Shaping an antibody Fv against a Rhodobacterales Hpt domain

A phenylalanine, set in a helix crowded with glutamates and aspartates, is the landmark of this site on an Hpt domain protein from Rhodobacterales. The binder is an antibody Fv with a heavy chain (HC) and a light chain (LC). Every structure here is a prediction, and each verdict on binding is computed from those models rather than measured.

Target sequence: MIDWDRVQELRDEIGVEDFDEVVELFLDEVEEAIARLRAAPELSTLEADLHFLKGSALNLGFETFSQLCQAGEAASAAGKAATVDLSAILNAFADSKVAFEQKLAAA

Starting design: VH: EVQLVESGGGLVQPGGSLRLSCAASGYTSKYFLIHWVRQAPGKGLEWVARVKLYTGKTSYNQKFKGRFTLSVDNSKNTAYLQMNSLRAEDTAVYYCARINENWWGQGTLVTVSS VL: DIQMTQSPSSLSASVGDRVTITCRSSQSVYKFLGKELLHWYQQKPGKAPKLLIYTASKLKSGVPSRFSGSGSGTDFTLTISSLQPEDFATYFCSQNRRRGRTFGQGTKVEIK

Backbone model:
Amino acid sequence: MIDWDRVQELRDEIGVEDFDEVVELFLDEVEEAIARLRAAPELSTLEADLHFLKGSALNLGFETFSQLCQAGEAASAAGKAATVDLSAILNAFADSKVAFEQKLAAA
Amino acid sequence: EVQLVESGGGLVQPGGSLRLSCAASGYTSKYFLIHWVRQAPGKGLEWVARVKLYTGKTSYNQKFKGRFTLSVDNSKNTAYLQMNSLRAEDTAVYYCARINENWWGQGTLVTVSS
Amino acid sequence: DIQMTQSPSSLSASVGDRVTITCRSSQSVYKFLGKELLHWYQQKPGKAPKLLIYTASKLKSGVPSRFSGSGSGTDFTLTISSLQPEDFATYFCSQNRRRGRTFGQGTKVEIK
């Protein structure tokens, strides 16, 4: 679900004392995009929306969510945007965020 | 939505102490950072410290080392800024904030004067 | 410590003017995932500051598109393309590396 080696690389790069604030800023950007997709999904822009989410999520180590975004992006590019399971994508993000926050809260 | 309310400001003599409170309501995330930022009258913004509300982990501006201490009571969703050995230059409005989300309190005035 | 210096310290402008404010850091601002951690805040009298722009160029939700940010390294710019009456305020740049934030001294934008 989460690439914890990637998360550790980010923590090492940023530094323990700054990690929470920096990651929070970038996670908030992803959450804003998720909120837009949940509230007003558009099949005509879905490929671009999922492309953004894929890249952003992978950078934060959200591996499972990023893979689902990539599959949905590919389906949209093939003209099959209507077949994309948005509920599965949105649920994967919610689950990933919970796991991420719980581990960071314990650290 | 989160609401932040500062309290505990007032008039204090140089060398005195004061404890400010930042009460958070509507808080739903375990990953909640509260910052303290101050502003002297007619001056700019100065970052004081931050605390992770859930765990109490803190980080301080080195300028305030040894004089200011953050603590939390997460049962009340409240952060505290204990200010000791106060000086005239500590006179300012003190804000608590979730600085990346634009959730700032109204500010509480601390005046250090004889 | 990274020091942030804004220019000018104040300016007078009319509604409709293009306004440019600069921020210079004493050291390169930290870049994470290709984005400099340089932010811009607006503060109106008697009010708390609010975030306008984060990571040099990204507008916070609800911020009008007449605001833009640019720059890299040590030199950053906030631009208001067509000044509106509600934009008369003080603007601060900020960075958040190494145990917290430093702010510029502020730039006051006044009505001419």

Numbering runs sequentially along each chain, without an antibody numbering scheme. Binder residues carry HC or LC, and all others belong to the target. The landmark is target Phe26, flanked along its helix by Asp18, Asp20, Glu21, Glu24, Asp28 and Glu29. Each design is built on, and compared with, the working design, meaning the best so far.

1. What does LC p.Gly100His do in CDR-L3? Result: The design underperforms in silico, and the starting sequence remains the working design. The glycine only grazes target Asp18, and histidine finds no lasting contact. HC Arg50 also loses its salt bridge to Asp18, so a side chain here may disturb how the neighbouring loops meet that acid.

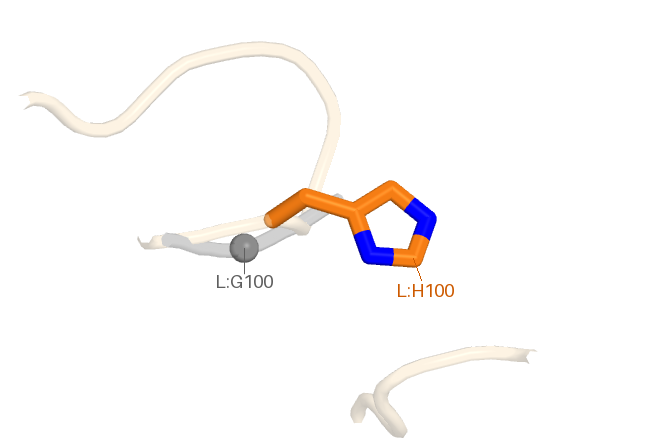
LC p.Gly100His, with the old residue in gray and the new in orange; target residues, blue in these close-ups, are too distant to be drawn here. Each close-up shows one of several predicted models, with close polar atoms joined by dashes; the text follows the consensus of the predictions, so the two can differ.

2. How does HC p.Arg50His in CDR-H2 fare together with LC p.Arg97Glu in CDR-L3? Result: It ranks far worse and is dropped. HC Arg50 forms salt bridges with target Asp18 and Glu21 and a hydrogen bond to the Glu17 backbone, while LC Arg97 brushes Asp18. After the changes, the complex cannot be modelled with confidence. Removing two positive charges and adding a negative one probably suits this acidic patch badly, though the two effects cannot be separated.

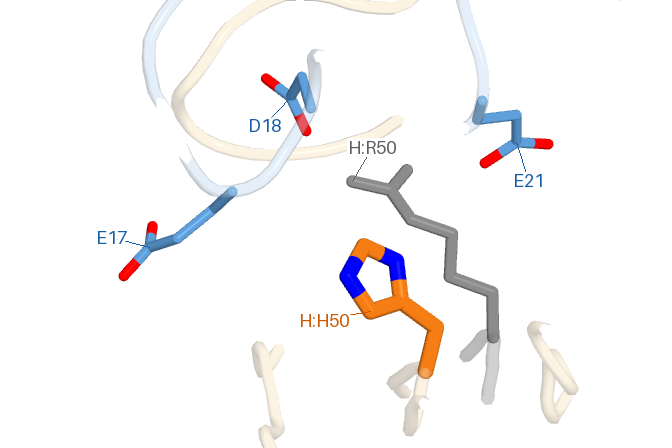
HC p.Arg50His with target Glu17, Asp18 and Glu21.

3. What follows from HC p.Tyr31Phe, which removes a hydroxyl in CDR-H1? Result: This design outperforms the start in silico and becomes the working design. The ring still lies against target Asp20, Glu24 and Leu104, but its hydrogen bond to the Asp20 backbone is gone. Elsewhere, HC Lys52 gains packing on Ala105, HC Thr55 on Ala106, and LC Lys60 forms a salt bridge with Glu32. The plain ring may let the whole Fv settle more favorably.

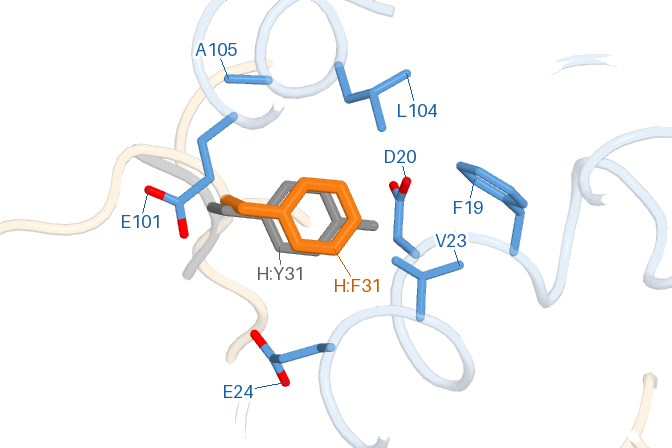
HC p.Tyr31Phe with target residues including Asp20, Glu24 and Leu104.

4. What happens with HC p.Tyr54Ser in CDR-H2? Result: The ranking holds about level, so the tyrosine stays. Its ring rests on target Ala105 and Ala106, whereas serine touches only Ala105 and hydrogen-bonds to its backbone. HC Thr55 loses Ala106, but HC Arg98 gains a salt bridge with Asp28 and HC Leu33 a backbone hydrogen bond to Glu24. Gains and losses appear to cancel.

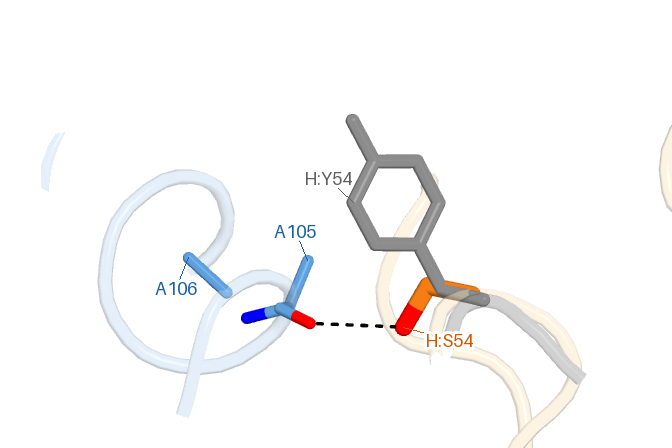
HC p.Tyr54Ser with target Ala105 and Ala106.

5. Where do two histidines, HC p.Ser29His and LC p.Phe32His, leave the design? Result: It underperforms by a wide margin in silico, and neither is kept. HC His29 gains a hydrogen bond to target Glu101, which serine hardly reaches. In CDR-L1, LC Phe32 nestles among Leu10, Glu13, Ile14, Val22 and Phe26; histidine loses Val22, and LC Leu37 loses both Val22 and Phe26. A polar ring in this largely hydrophobic patch is the likelier cause, although it is not tested alone.

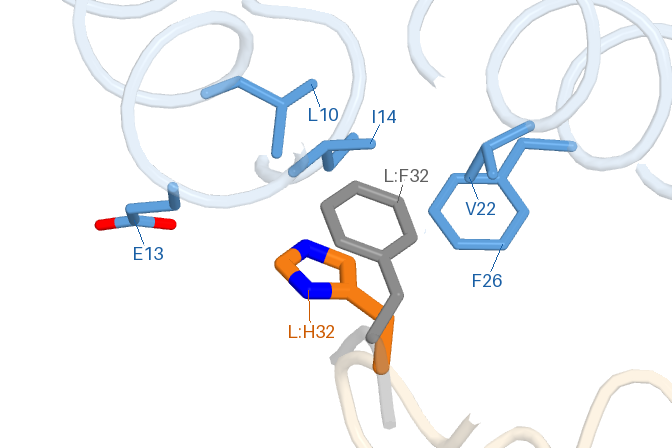
LC p.Phe32His with target Leu10, Glu13, Ile14, Val22 and Phe26.

6. How does CDR-H3 respond to HC p.Asn100Val? Result: The design ranks far worse, and asparagine is retained. HC Asn100 hydrogen-bonds to the backbone of target Glu21 and leans on Leu25. With valine, no reliable binding arrangement emerges. Valine is similar in size but branched and unable to make a side-chain hydrogen bond, so either shape or polarity may matter.

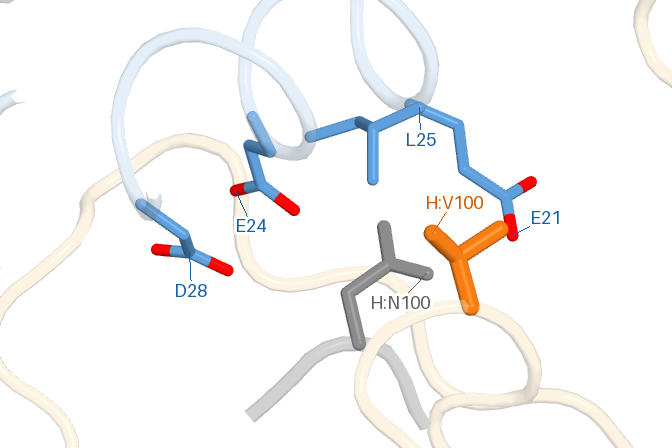
HC p.Asn100Val with target Glu21, Glu24, Leu25 and Asp28.

7. What comes of pairing HC p.Thr55Trp with LC p.Leu33Asn? Result: The pair ranks far below the working design and is set aside. The tryptophan meets target Ala105 where threonine meets Ala106, and HC Tyr54 loses Ala105. LC Leu33 touches both Phe26 and Asn59, but asparagine keeps only Asn59. Lost hydrophobic cover on Phe26 and crowding in CDR-H2 are both plausible causes.

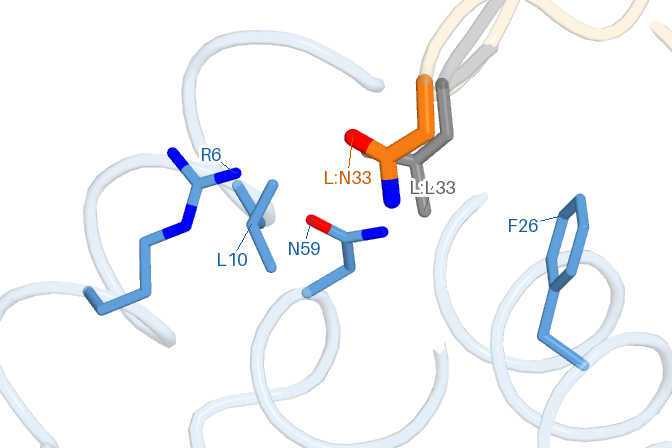
LC p.Leu33Asn with target Arg6, Leu10, Phe26 and Asn59.

8. And HC p.Tyr54Phe combined with LC p.Lys58Thr in CDR-L2? Result: In silico it performs much as before, leaving the working design unchanged. HC Phe54 scarcely reaches target Ala105, and LC Thr58 gives up the lysine's salt bridge to Glu29. Hydrogen bonds appear from HC Ser29 to Lys97 and from the LC Ser61 backbone to Glu32. Either the lost contacts are dispensable or these additions offset them.

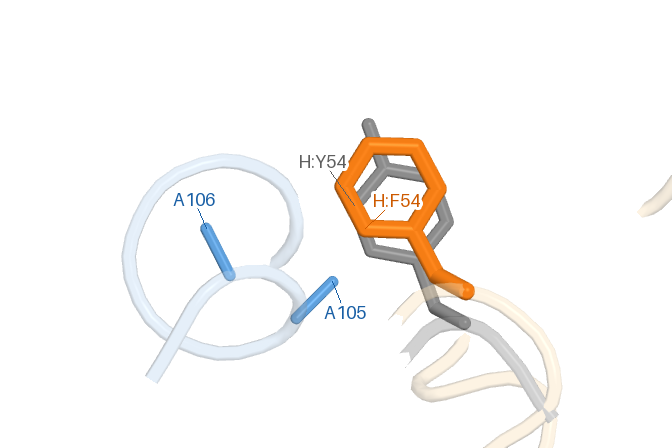
HC p.Tyr54Phe with target Ala105 and Ala106.

9. What if HC p.Lys52Leu in CDR-H2 accompanies LC p.Phe32His? Result: The design heavily underperforms in silico and is discarded. HC Lys52 forms a salt bridge with target Asp20, hydrogen-bonds to the Leu104 backbone and touches Ala105. The altered Fv docks differently, with HC Leu52 skimming Val22, Leu25 and Phe26, and LC His32 lying against Asp20 and Glu24. Both positions abandon their original partners, and this pairing cannot tell us which change drives the move.

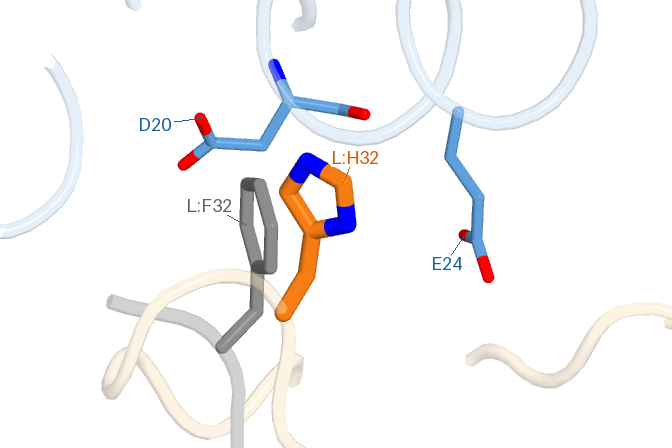
LC p.Phe32His with target Asp20 and Glu24, the old binder laid onto the new pose.

10. How do HC p.Tyr54Asn and LC p.Phe32Thr work together? Result: They rank worse and are not carried forward. HC Asn54 trades packing on the target alanines for a hydrogen bond to the Ala105 backbone, a bond serine also makes. LC Thr32 reaches only Val22 of the patch that phenylalanine spans, and LC Leu37 again loses Val22 and Phe26. Since serine is tolerated at HC position 54, suspicion falls mainly on the lost LC ring.

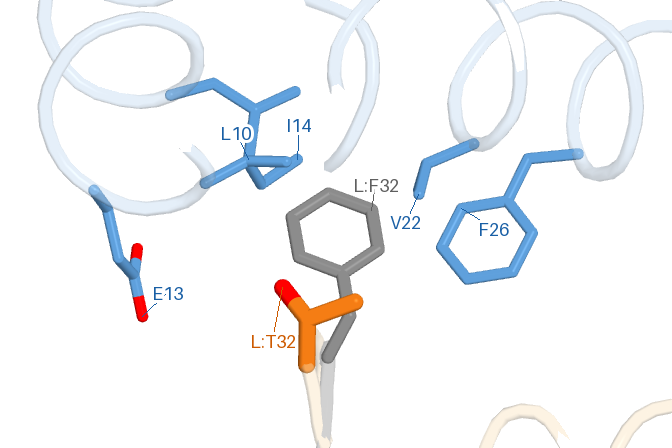
LC p.Phe32Thr with target Leu10, Glu13, Ile14, Val22 and Phe26.

11. What is the effect of LC p.Arg97Asp with LC p.Arg98Ser in CDR-L3? Result: The design ranks far worse, so both arginines stay. In the working design, LC Arg97 forms a salt bridge with target Asp18 and a hydrogen bond to the Ile14 backbone, while the LC Arg98 backbone bonds to Asp18. The replacements make only glancing contact, and HC Arg50 loses its salt bridge to Glu21. New hydrogen bonds to Glu21 from HC His35 and HC Asn100 apparently cannot make up for a loop with much less positive charge.

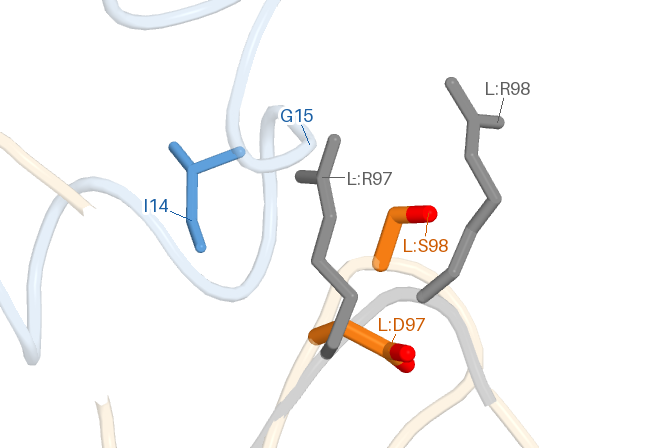
LC p.Arg97Asp and LC p.Arg98Ser with target Ile14 and Gly15, the old binder laid onto the new pose.

12. What does HC p.Lys52Leu do by itself? Result: It falls far in the ranking and is rejected. The Fv again docks differently, with leucine against target Val22 and the lysine's links to Asp20, Leu104 and Ala105 gone. This change alone is therefore enough to upset the modelled pose. Lysine probably fixes the orientation by tying the acidic helix to the target's C-terminal stretch.

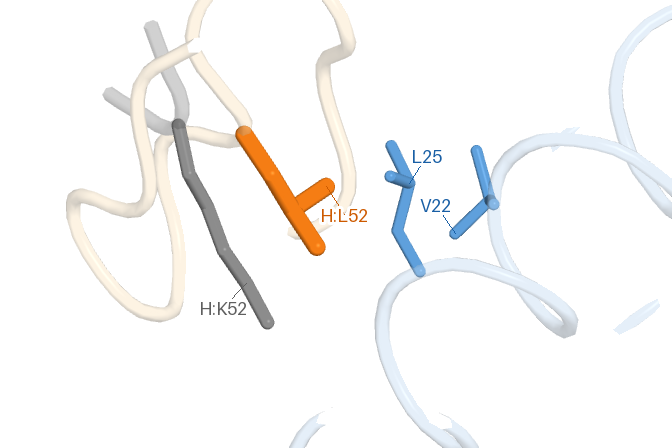
HC p.Lys52Leu with target Val22 and Leu25, the old binder laid onto the new pose.

13. How does the design take LC p.Arg98Pro? Result: It underperforms in silico, and the working design stands. The backbone hydrogen bond to target Asp18 disappears, even as LC Asn96 gains a hydrogen bond to Glu21. Proline has no backbone NH to donate, which could explain the loss, though it also stiffens the loop and removes a positive charge.

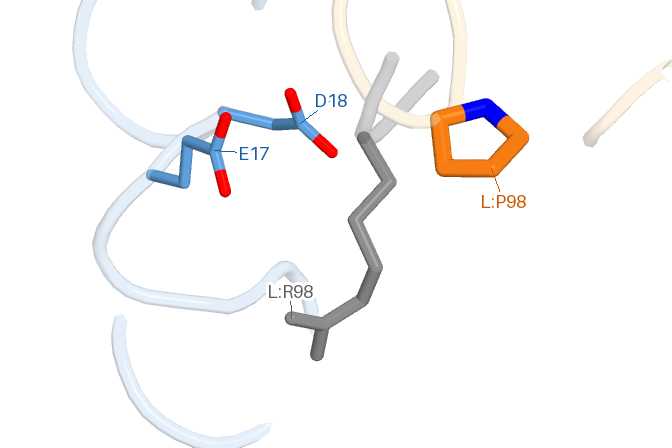
LC p.Arg98Pro with target Glu17 and Asp18.

14. What about HC p.Tyr54Leu alongside HC p.Arg98Asn in CDR-H3? Result: This combination ranks worse and goes no further. Leucine keeps target Ala105 but not Ala106, and asparagine reduces the salt bridge with Glu24 to a neutral hydrogen bond. LC Arg97 also lets go of Ile14 and Asp18. Weaker charge pairing is a reasonable explanation, but neither change is isolated.

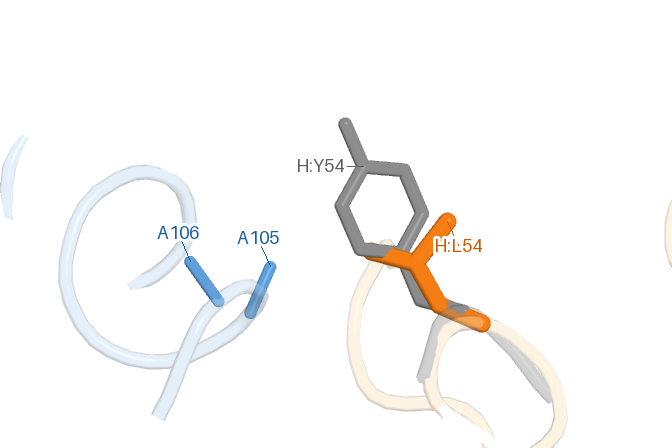
HC p.Tyr54Leu with target Ala105 and Ala106.

15. Where does HC p.Tyr54Asp land? Result: It ranks far worse than the working design, and tyrosine remains. Aspartate hardly meets target Ala105, HC Lys52 and HC Thr55 lose their packing on the alanines, and LC Arg97 loses its bond to Ile14. Small size is an unlikely cause, because serine is tolerated. More probably, the negative charge is unwelcome near an acidic target and the carbonyls at a helix end.

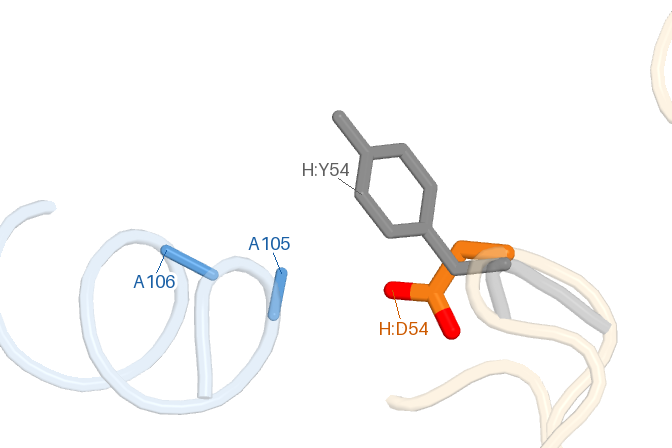
HC p.Tyr54Asp with target Ala105 and Ala106.

16. What happens when HC p.Asn100Trp joins LC p.Asn96Tyr? Result: The design underperforms severely in silico and is left behind. Both asparagines normally meet target Glu21, and with the aromatic rings the prediction settles on no dependable pose. Crowding is plausible, but valine at HC position 100 has the same effect, so losing that amide may be sufficient.

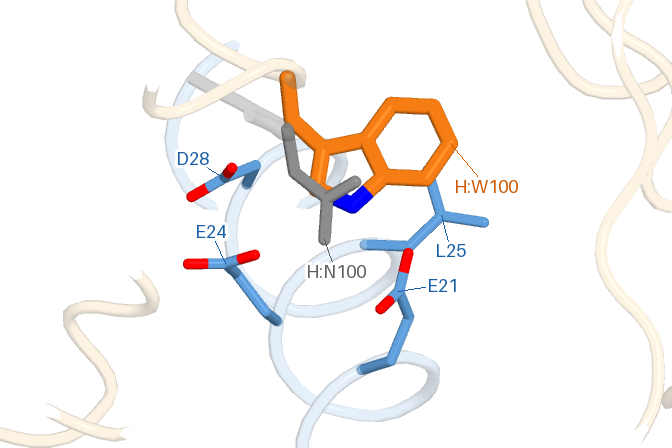
HC p.Asn100Trp with target Glu21, Glu24, Leu25 and Asp28.

17. How do HC p.Phe32His in CDR-H1 and LC p.Lys35Arg in CDR-L1 fare? Result: Together they outperform the working design in silico, and both are carried forward. HC Phe32 has no stable target contact, and histidine just brushes Glu24. LC Arg35 preserves the lysine's packing on Phe26 and salt bridge with Glu29. Around it, LC Tyr54 gains a hydrogen bond to Glu29, LC Lys60 a salt bridge with Asp28 and LC Arg97 packing on Asp18, while LC Lys58 loses its bridge to Glu29. This rearranged polar network may explain the gain, but neither change can claim it alone.

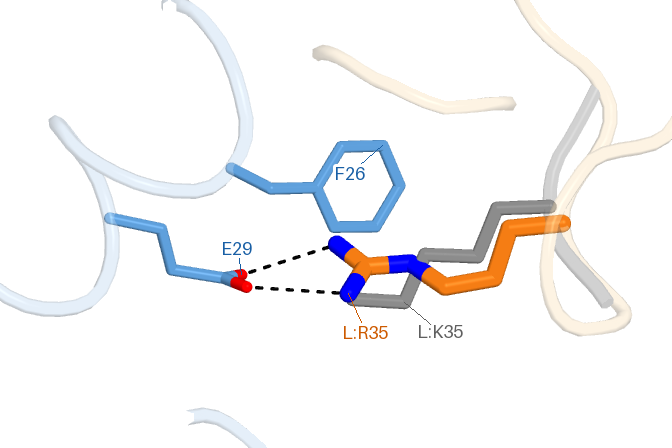
LC p.Lys35Arg with target Phe26 and Glu29.

18. What do LC p.Leu33Trp and LC p.Arg35Trp bring to CDR-L1? Result: The design ranks far worse, and neither tryptophan is adopted. LC Trp33 reaches target Arg6 and Leu10 and keeps Asn59, but leaves Phe26. LC Trp35 stays on Phe26 without the salt bridge to Glu29, and LC Leu37 loses Val22 and Phe26. The large rings seem to disrupt a close fit while also giving up a charge pair.

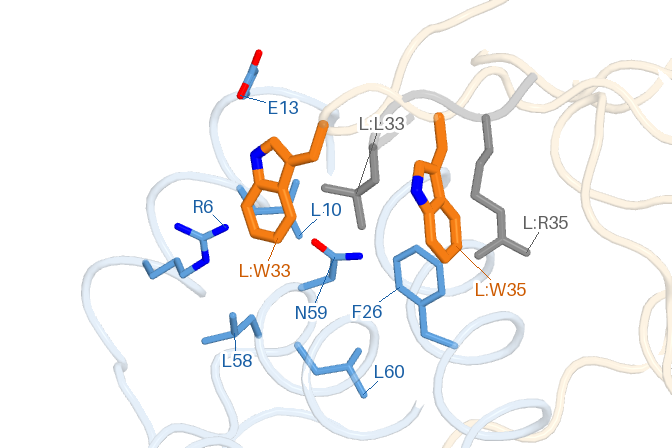
LC p.Leu33Trp and LC p.Arg35Trp with target residues including Arg6, Leu10, Phe26 and Asn59.

The best design overall is design 17, carrying HC p.Tyr31Phe, HC p.Phe32His and LC p.Lys35Arg. It ranks far better than the start in silico, and its predicted interface is moderately confident.

Final design: VH: EVQLVESGGGLVQPGGSLRLSCAASGYTSKFHLIHWVRQAPGKGLEWVARVKLYTGKTSYNQKFKGRFTLSVDNSKNTAYLQMNSLRAEDTAVYYCARINENWWGQGTLVTVSS VL: DIQMTQSPSSLSASVGDRVTITCRSSQSVYKFLGRELLHWYQQKPGKAPKLLIYTASKLKSGVPSRFSGSGSGTDFTLTISSLQPEDFATYFCSQNRRRGRTFGQGTKVEIK

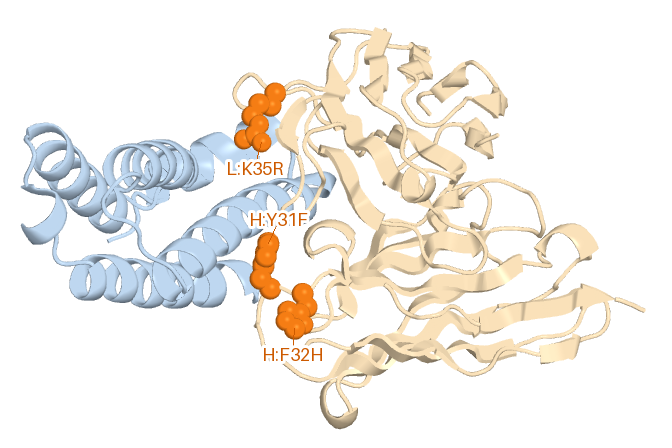
The whole final complex, with the target in pale blue, the binder in pale orange and the side chains that differ from the start as orange spheres.

So what does this target want? The predictions favor hydrophobic cover from LC Phe32, LC Leu33 and LC Leu37 over the patch around target Val22 and Phe26. They favor positive charges facing the acids: HC Arg50 at Asp18 and Glu21, HC Lys52 at Asp20, LC Arg97 at Asp18, LC Arg101 at Glu21 and LC Arg35 at Glu29. They also favor a small amide at HC position 100, a hydrogen-bonding backbone at LC position 98, glycine over histidine at LC position 100 and phenylalanine over tyrosine at HC position 31.

HC position 54 accepts tyrosine or serine, but the predictions disfavor aspartate there, as they do leucine at HC position 52. Judging from combined changes, they also argue against acids in CDR-L3 and against polar or oversized replacements for the hydrophobic residues of CDR-L1.